Mutating a nanobody against a Sclerotiniaceae ubiquitin-like protein

The target is a ubiquitin-like domain-containing protein from Sclerotiniaceae.

Target sequence: MRSSSRGPETPTPASRESKPEPGTGNDIGANSDKPKTIPIKVVDQQGTEITFKIKRNKPLQKIIDAYCSHKEIRDQKMVRFTFDGDRVQTNDTADSLEMDEEGRIDVFFEQQGGGLDN

Starting nanobody, numbered sequentially along the chain: DVQLQESGGGSVQAGGSLTLSCTASGLDVQFSILGWYRQAPGKERELIATITFLRSTNYKDSVQGRFIITRDNTGDNTKSTVTLQMNRLKPEDTAVYYCNTYDISDEKHTWGQGTRVTVSS

Computed backbone of the complex, before any changes:
Amino acid sequence: MRSSSRGPETPTPASRESKPEPGTGNDIGANSDKPKTIPIKVVDQQGTEITFKIKRNKPLQKIIDAYCSHKEIRDQKMVRFTFDGDRVQTNDTADSLEMDEEGRIDVFFEQQGGGLDN
Amino acid sequence: DVQLQESGGGSVQAGGSLTLSCTASGLDVQFSILGWYRQAPGKERELIATITFLRSTNYKDSVQGRFIITRDNTGDNTKSTVTLQMNRLKPEDTAVYYCNTYDISDEKHTWGQGTRVTVSS
């Protein structure tokens, strides 16, 4: 039903969605038109976290690629990355998944011996 | 903006060793692959070794077992130091060696200025 719908439901302090935040960098003339970076935490089943900063309009596949590279995961079909319980798709971005000020991606290792799709 | 500081080049007789070092700053450490390339006169620049954020390594066959790449992520998510220990050097290792960073998210390479290594027979 709403597995993660406790998100922003009300107007909050003015530092959120009601006006552009002056973040790091130059937020003056064109900040509302430019992609911003967002911290995205990738968390495995042991609670180990790696945080990536990525532009909100960049494919989250870049995070998946980096994570798999440093974890020596050669076959990405052996892992599943989810946001709010849904598998992250190749073209998903922080913007397309409507992430707020930060994101969380959970990593699960699959059983490839019994799986249909490799 | 990634900034690179290279050191450690020079001249050595065949059979000797040298250590190259490169400190990268302004780096997005978790997206970065660090590495060393070299270019001998009249030849194309070639990849020698890479190392990921969690220190998974890859080597060109001709240097495997002689060169050792290591990486120190200093706990500052914007800095890393990459080192190339070059052992049992041969005259064919004579080249300009370049430190390189590759950011997976931007697909952007940043190159050092290069450091000359000369191996005399």

All structures and outcomes here are computed predictions, and none has been checked by experiment.

The first step mutates I to L at position 104, in the binder's CDR3, and is predicted to be harmful. I104 rests against A66 on the target's helix, whereas the leucine variant cannot be placed reliably. The two side chains differ only in where they branch, so shape may matter here. The starting design remains the running best.

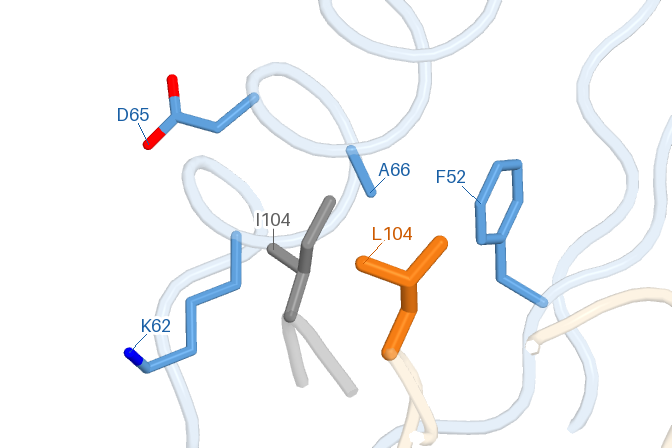
I to L at position 104, with the old side chain in gray, the new one in orange and target F52, K62, D65 and A66 in blue. The close-ups each come from a single predicted structure, whose polar contacts are dashed; the text follows the consensus of the predictions, so the two can differ.

With E to N at position 107, also in CDR3, predicted affinity falls. E107 forms a salt bridge with target K62, which neutral asparagine cannot do. The variant has no dependable binding pose, however, so the role of charge is uncertain.

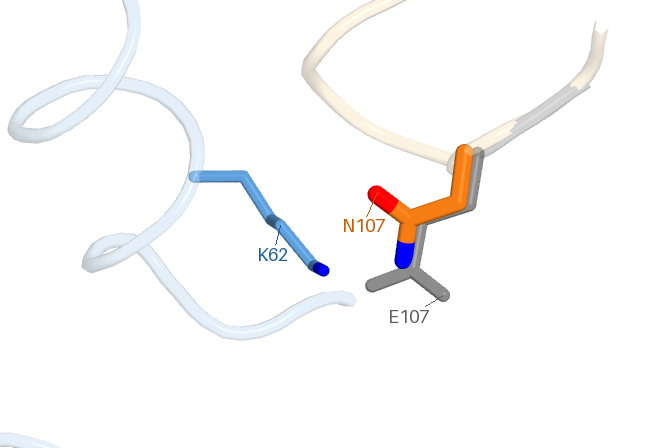
E to N at position 107, overlaid on the earlier pose beside target K62.

E to G at position 107 scores below the running best. Glycine removes the side chain that reaches target K62 and makes the backbone more flexible. The binder's placement is again unresolved, and these effects cannot be separated.

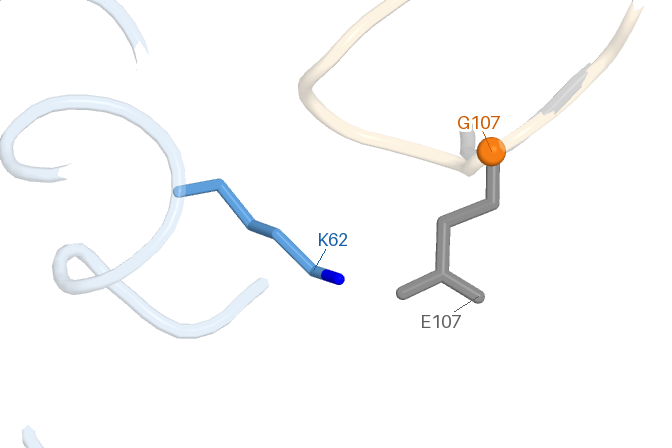
E to G at position 107, overlaid on the earlier pose beside target K62.

For D to F at position 28, in CDR1, the predicted effect is negative. D28 has no lasting contact with the target, and the aromatic replacement yields no trustworthy complex. The contacts do not explain this result.

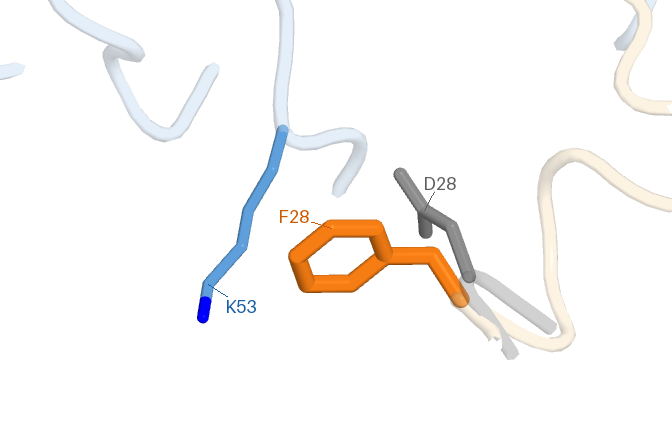
D to F at position 28, overlaid on the earlier pose near target K53.

The next step combines D to S at position 28, F to P at position 53 and S to T at position 105, and the modelled interface deteriorates. Beforehand, binder F53 in CDR2 lies against target H70, while binder S105 in CDR3 only grazes target K58 and K62. Afterwards no clear pose emerges. Trading an aromatic ring for a backbone-restricting proline is a plausible cost, but no single mutation can be blamed.

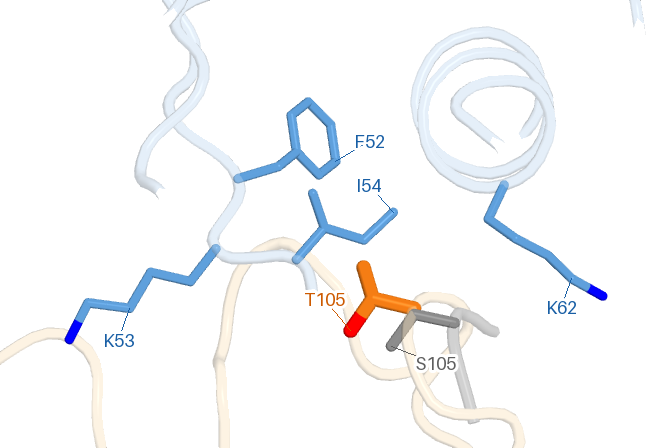
S to T at position 105, overlaid on the earlier pose with target F52, K53, I54 and K62.

S to A at position 105 is predicted to be harmful. Only a hydroxyl is removed, yet the binder's position becomes uncertain. The serine's faint contacts with target K58 and K62 offer little explanation.

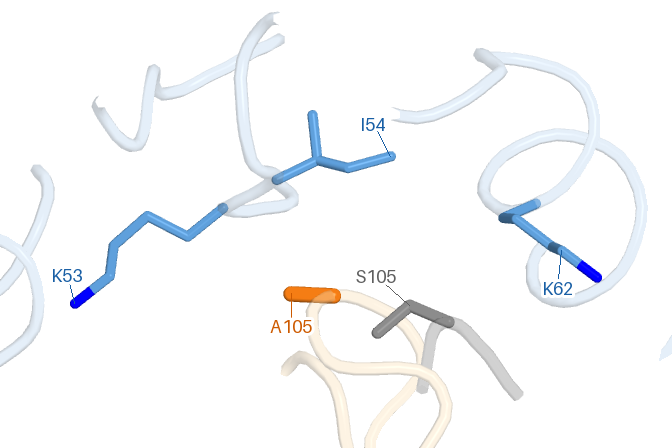
S to A at position 105, with target K53, I54 and K62.

Predicted affinity falls with F to P at position 31, in CDR1. F31 nestles among target F52, I54, K62, I63 and A66, a largely nonpolar patch where strand meets helix. The proline variant finds no convincing pose, probably because its small ring cannot cover that patch and also constrains the loop.

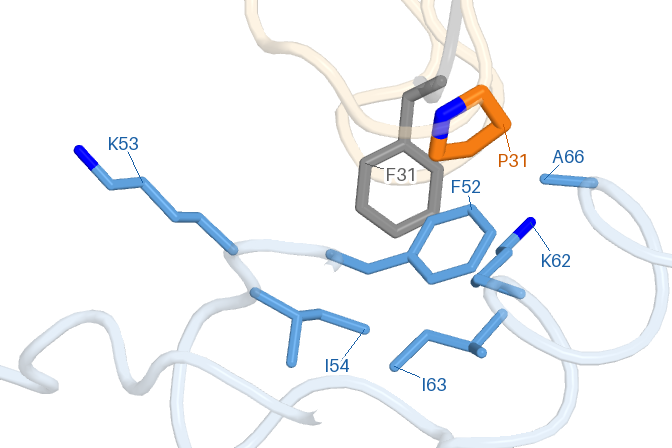
F to P at position 31, overlaid on the earlier pose with target F52, I54, K62, I63 and A66.

D to A at position 106, in CDR3, scores below the running best, which is still the starting design. D106 makes no persistent target contact and the variant cannot be positioned with confidence, so the cause is unclear.

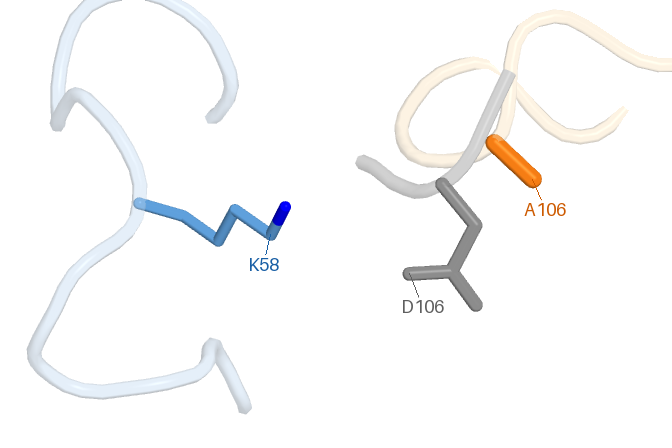
D to A at position 106, with target K58.

Together, I to R at position 33, I to D at position 104 and E to K at position 107 are predicted to be helpful. In CDR1, R33 brushes target S69 much as isoleucine does. D104 gives up the packing on target A66 for a light touch on S69, and K107 loses the salt bridge to target K62 without finding a steady partner. However, the binder shifts, and its L27 gains contact with target T37, K53 and K55. The new pose may outweigh the local losses, though no one mutation can take the credit. All three are carried forward as the running best.

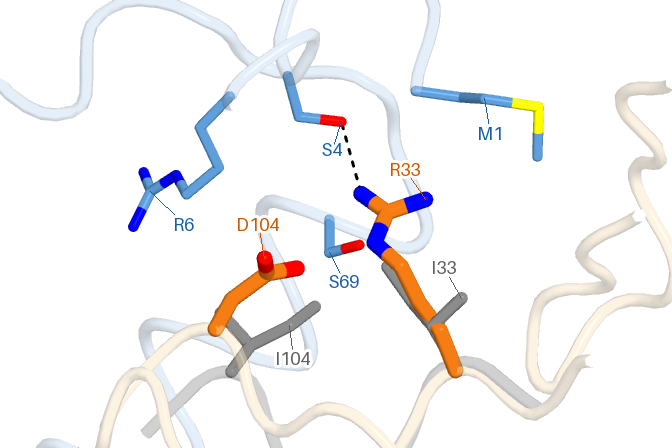
I to D at position 104 and I to R at position 33, with the old binder overlaid on the new pose near target M1, S4, R6 and S69.

When R to L at position 33, S to D at position 105 and H to N at position 109 are combined, predicted affinity falls sharply. In the running best, R33 skims target S69, S105 packs against and hydrogen-bonds to target D65, and H109 in CDR3 has no stable contact. The variant has no reliable pose. An aspartate facing target D65 could be repelled, but this step does not isolate that effect.

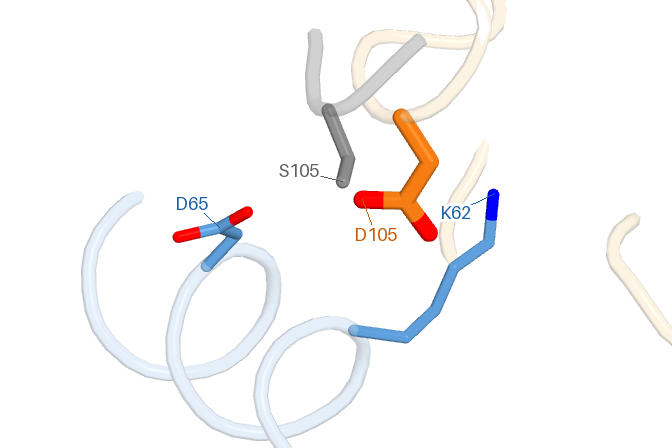
S to D at position 105, overlaid on the earlier pose with target K62 and D65.

With T to N at position 52, in CDR2, the modelled interface improves greatly. Binder T52 has no steady partner, whereas N52 hydrogen-bonds to the backbone of target H70. Asparagine's amide reaches farther than threonine's hydroxyl, which probably lets it engage the end of the helix. Binder S56 also gains a hydrogen bond to target E72, while binder L27 and F31 lose contact with target K55 and I63, respectively. N52 joins the running best.

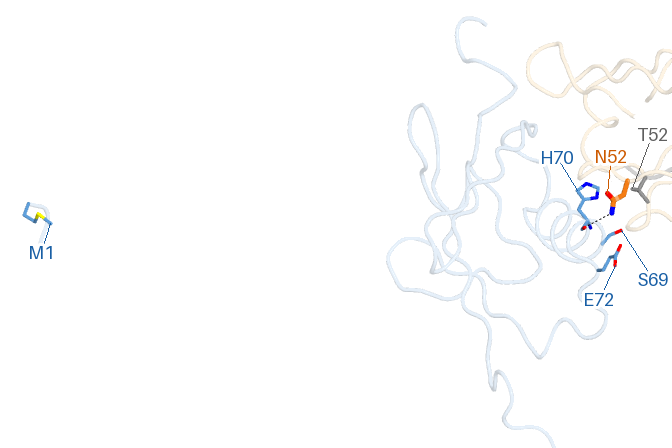
T to N at position 52, with target M1, S69, H70 and E72.

D to I at position 104 restores the original residue, and predicted affinity rises. D104 by now hydrogen-bonds to target S69, whereas I104 lies across target D65, A66 and S69. A nonpolar side chain plausibly suits the alanine and avoids placing a negative charge near target D65. As the pose shifts, binder F31 regains target I63 and binder N58 hydrogen-bonds to target E72. In exchange, the binder loses L27's packing on target K53, D103's salt bridge to target K62 and S105's hydrogen bond to target D65. I104 is carried forward, a reminder that a successful combination can contain a mutation worth undoing later.

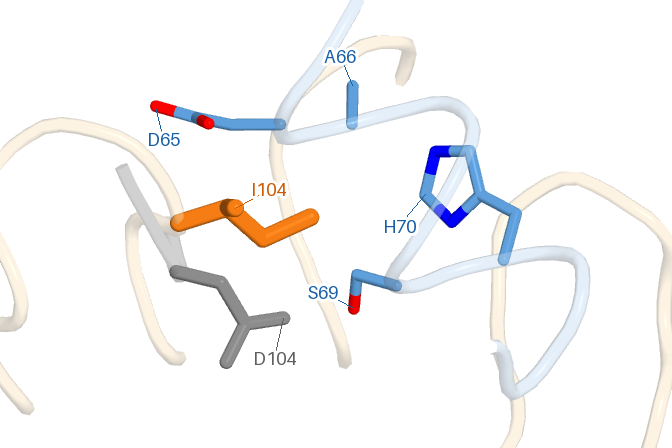
D to I at position 104, with target D65, A66, S69 and H70.

The predicted effect of F to L at position 31 is strongly negative. Leucine keeps contact with target F52 and K62 but no longer reaches I63 or A66. The binder moves, and its R33 and N58 lose their hydrogen bonds to target S69 and E72. Together with the proline result, this suggests that the patch needs the size and flat face of an aromatic ring, beyond simple hydrophobicity.

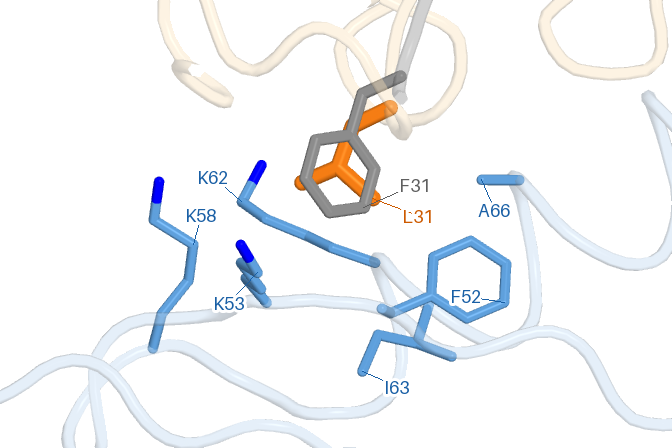
F to L at position 31, with target F52, K62, I63 and A66.

F to L at position 53 scores below the running best. Both side chains lean on target H70, although the pose changes, so the contacts alone do not explain the result. An aromatic ring may simply fit better against histidine.

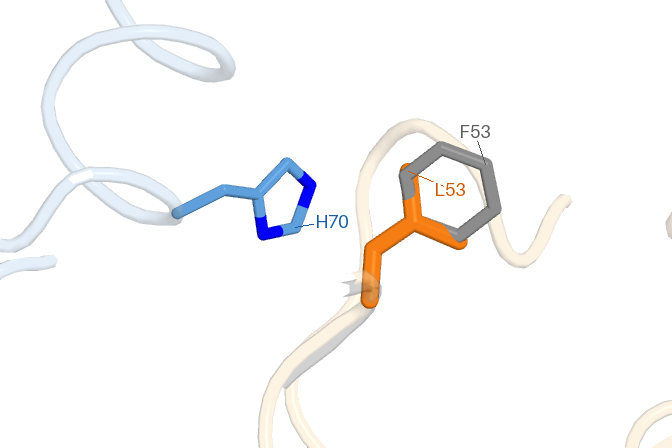
F to L at position 53, with the old binder overlaid on the new pose beside target H70.

Combining F to L at position 31, S to I at position 32 and N to Q at position 58 is predicted to be very harmful. Of the target patch under F31, leucine retains only K62. Binder I32 loses serine's glancing contact with target H70, Q58 loses the hydrogen bond to target E72, and R33 lets go of target S69. The result agrees with that for L31 alone, though the other mutations may contribute.

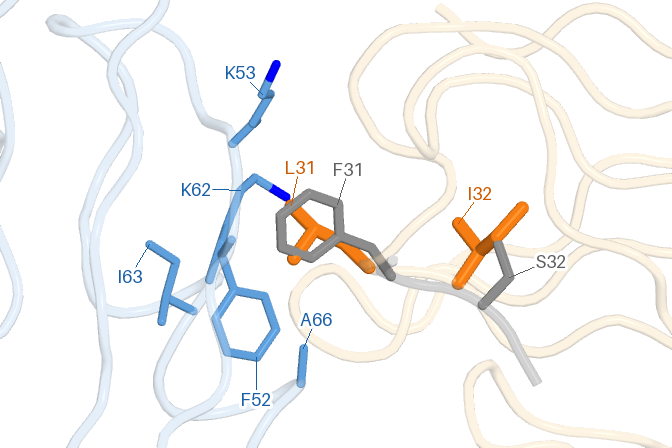
F to L at position 31 and S to I at position 32, with target F52, K53, K62, I63 and A66.

S to K at position 56, in CDR2, is predicted to be harmless, scoring about level with the running best. Serine's hydrogen bond to target E72 gives way to packing and a salt bridge with the same residue. The cost of desolvating and ordering a flexible lysine may offset the attraction. S56 stays.

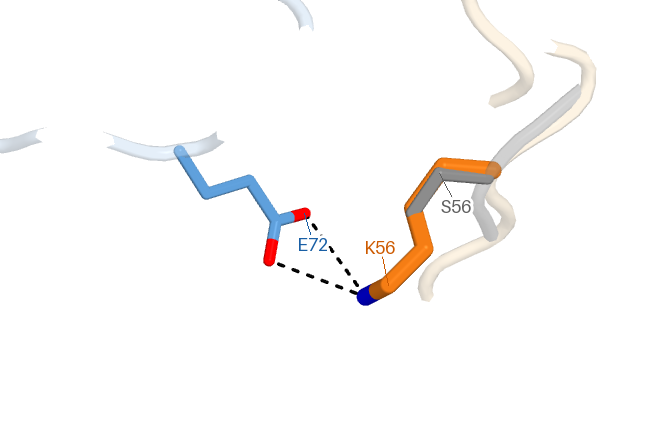
S to K at position 56, with target E72.

The best design overall carries I to R at position 33, T to N at position 52 and E to K at position 107. It scores far above the start, and its interface is predicted with confidence.

Its sequence is: DVQLQESGGGSVQAGGSLTLSCTASGLDVQFSRLGWYRQAPGKERELIATINFLRSTNYKDSVQGRFIITRDNTGDNTKSTVTLQMNRLKPEDTAVYYCNTYDISDKKHTWGQGTRVTVSS

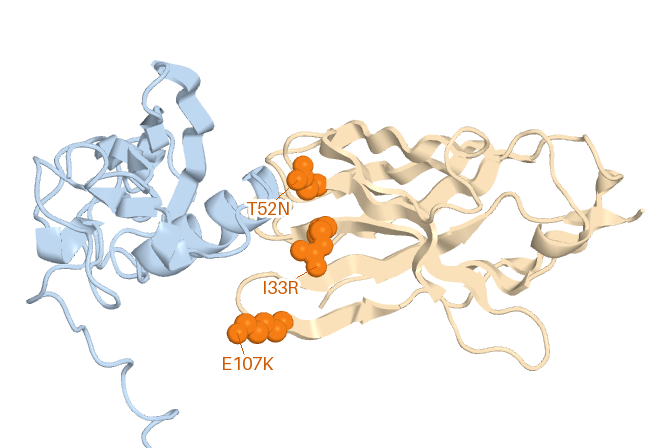
The whole final complex, with the target in pale blue, the binder in pale orange and side chains that differ from the start as orange spheres.

Against this target, the predictions favor nonpolar packing along the helix and neighboring strand, with hydrogen bonds around the helix's end. For packing, they prefer phenylalanine at binder position 31 against target F52, K62, I63 and A66, isoleucine at 104 over target D65, A66 and S69, and phenylalanine at 53 against target H70. Binder Q30 meets target F52, K53 and H70, and binder L54 covers target I50, H70 and K71, though neither position is varied here.

Among polar residues, the clearest predicted preference is asparagine at binder position 52, bonding to the backbone of target H70. Serine or lysine at 56 serves about equally well against target E72. Binder R33 and N58 bond to target S69 and E72, but their separate contributions are untested, as is that of binder K107. The predictions disfavor leucine at 31, 53 or 104, proline at 31 and aspartate at 104, and more tentatively a negative charge at 105 facing target D65.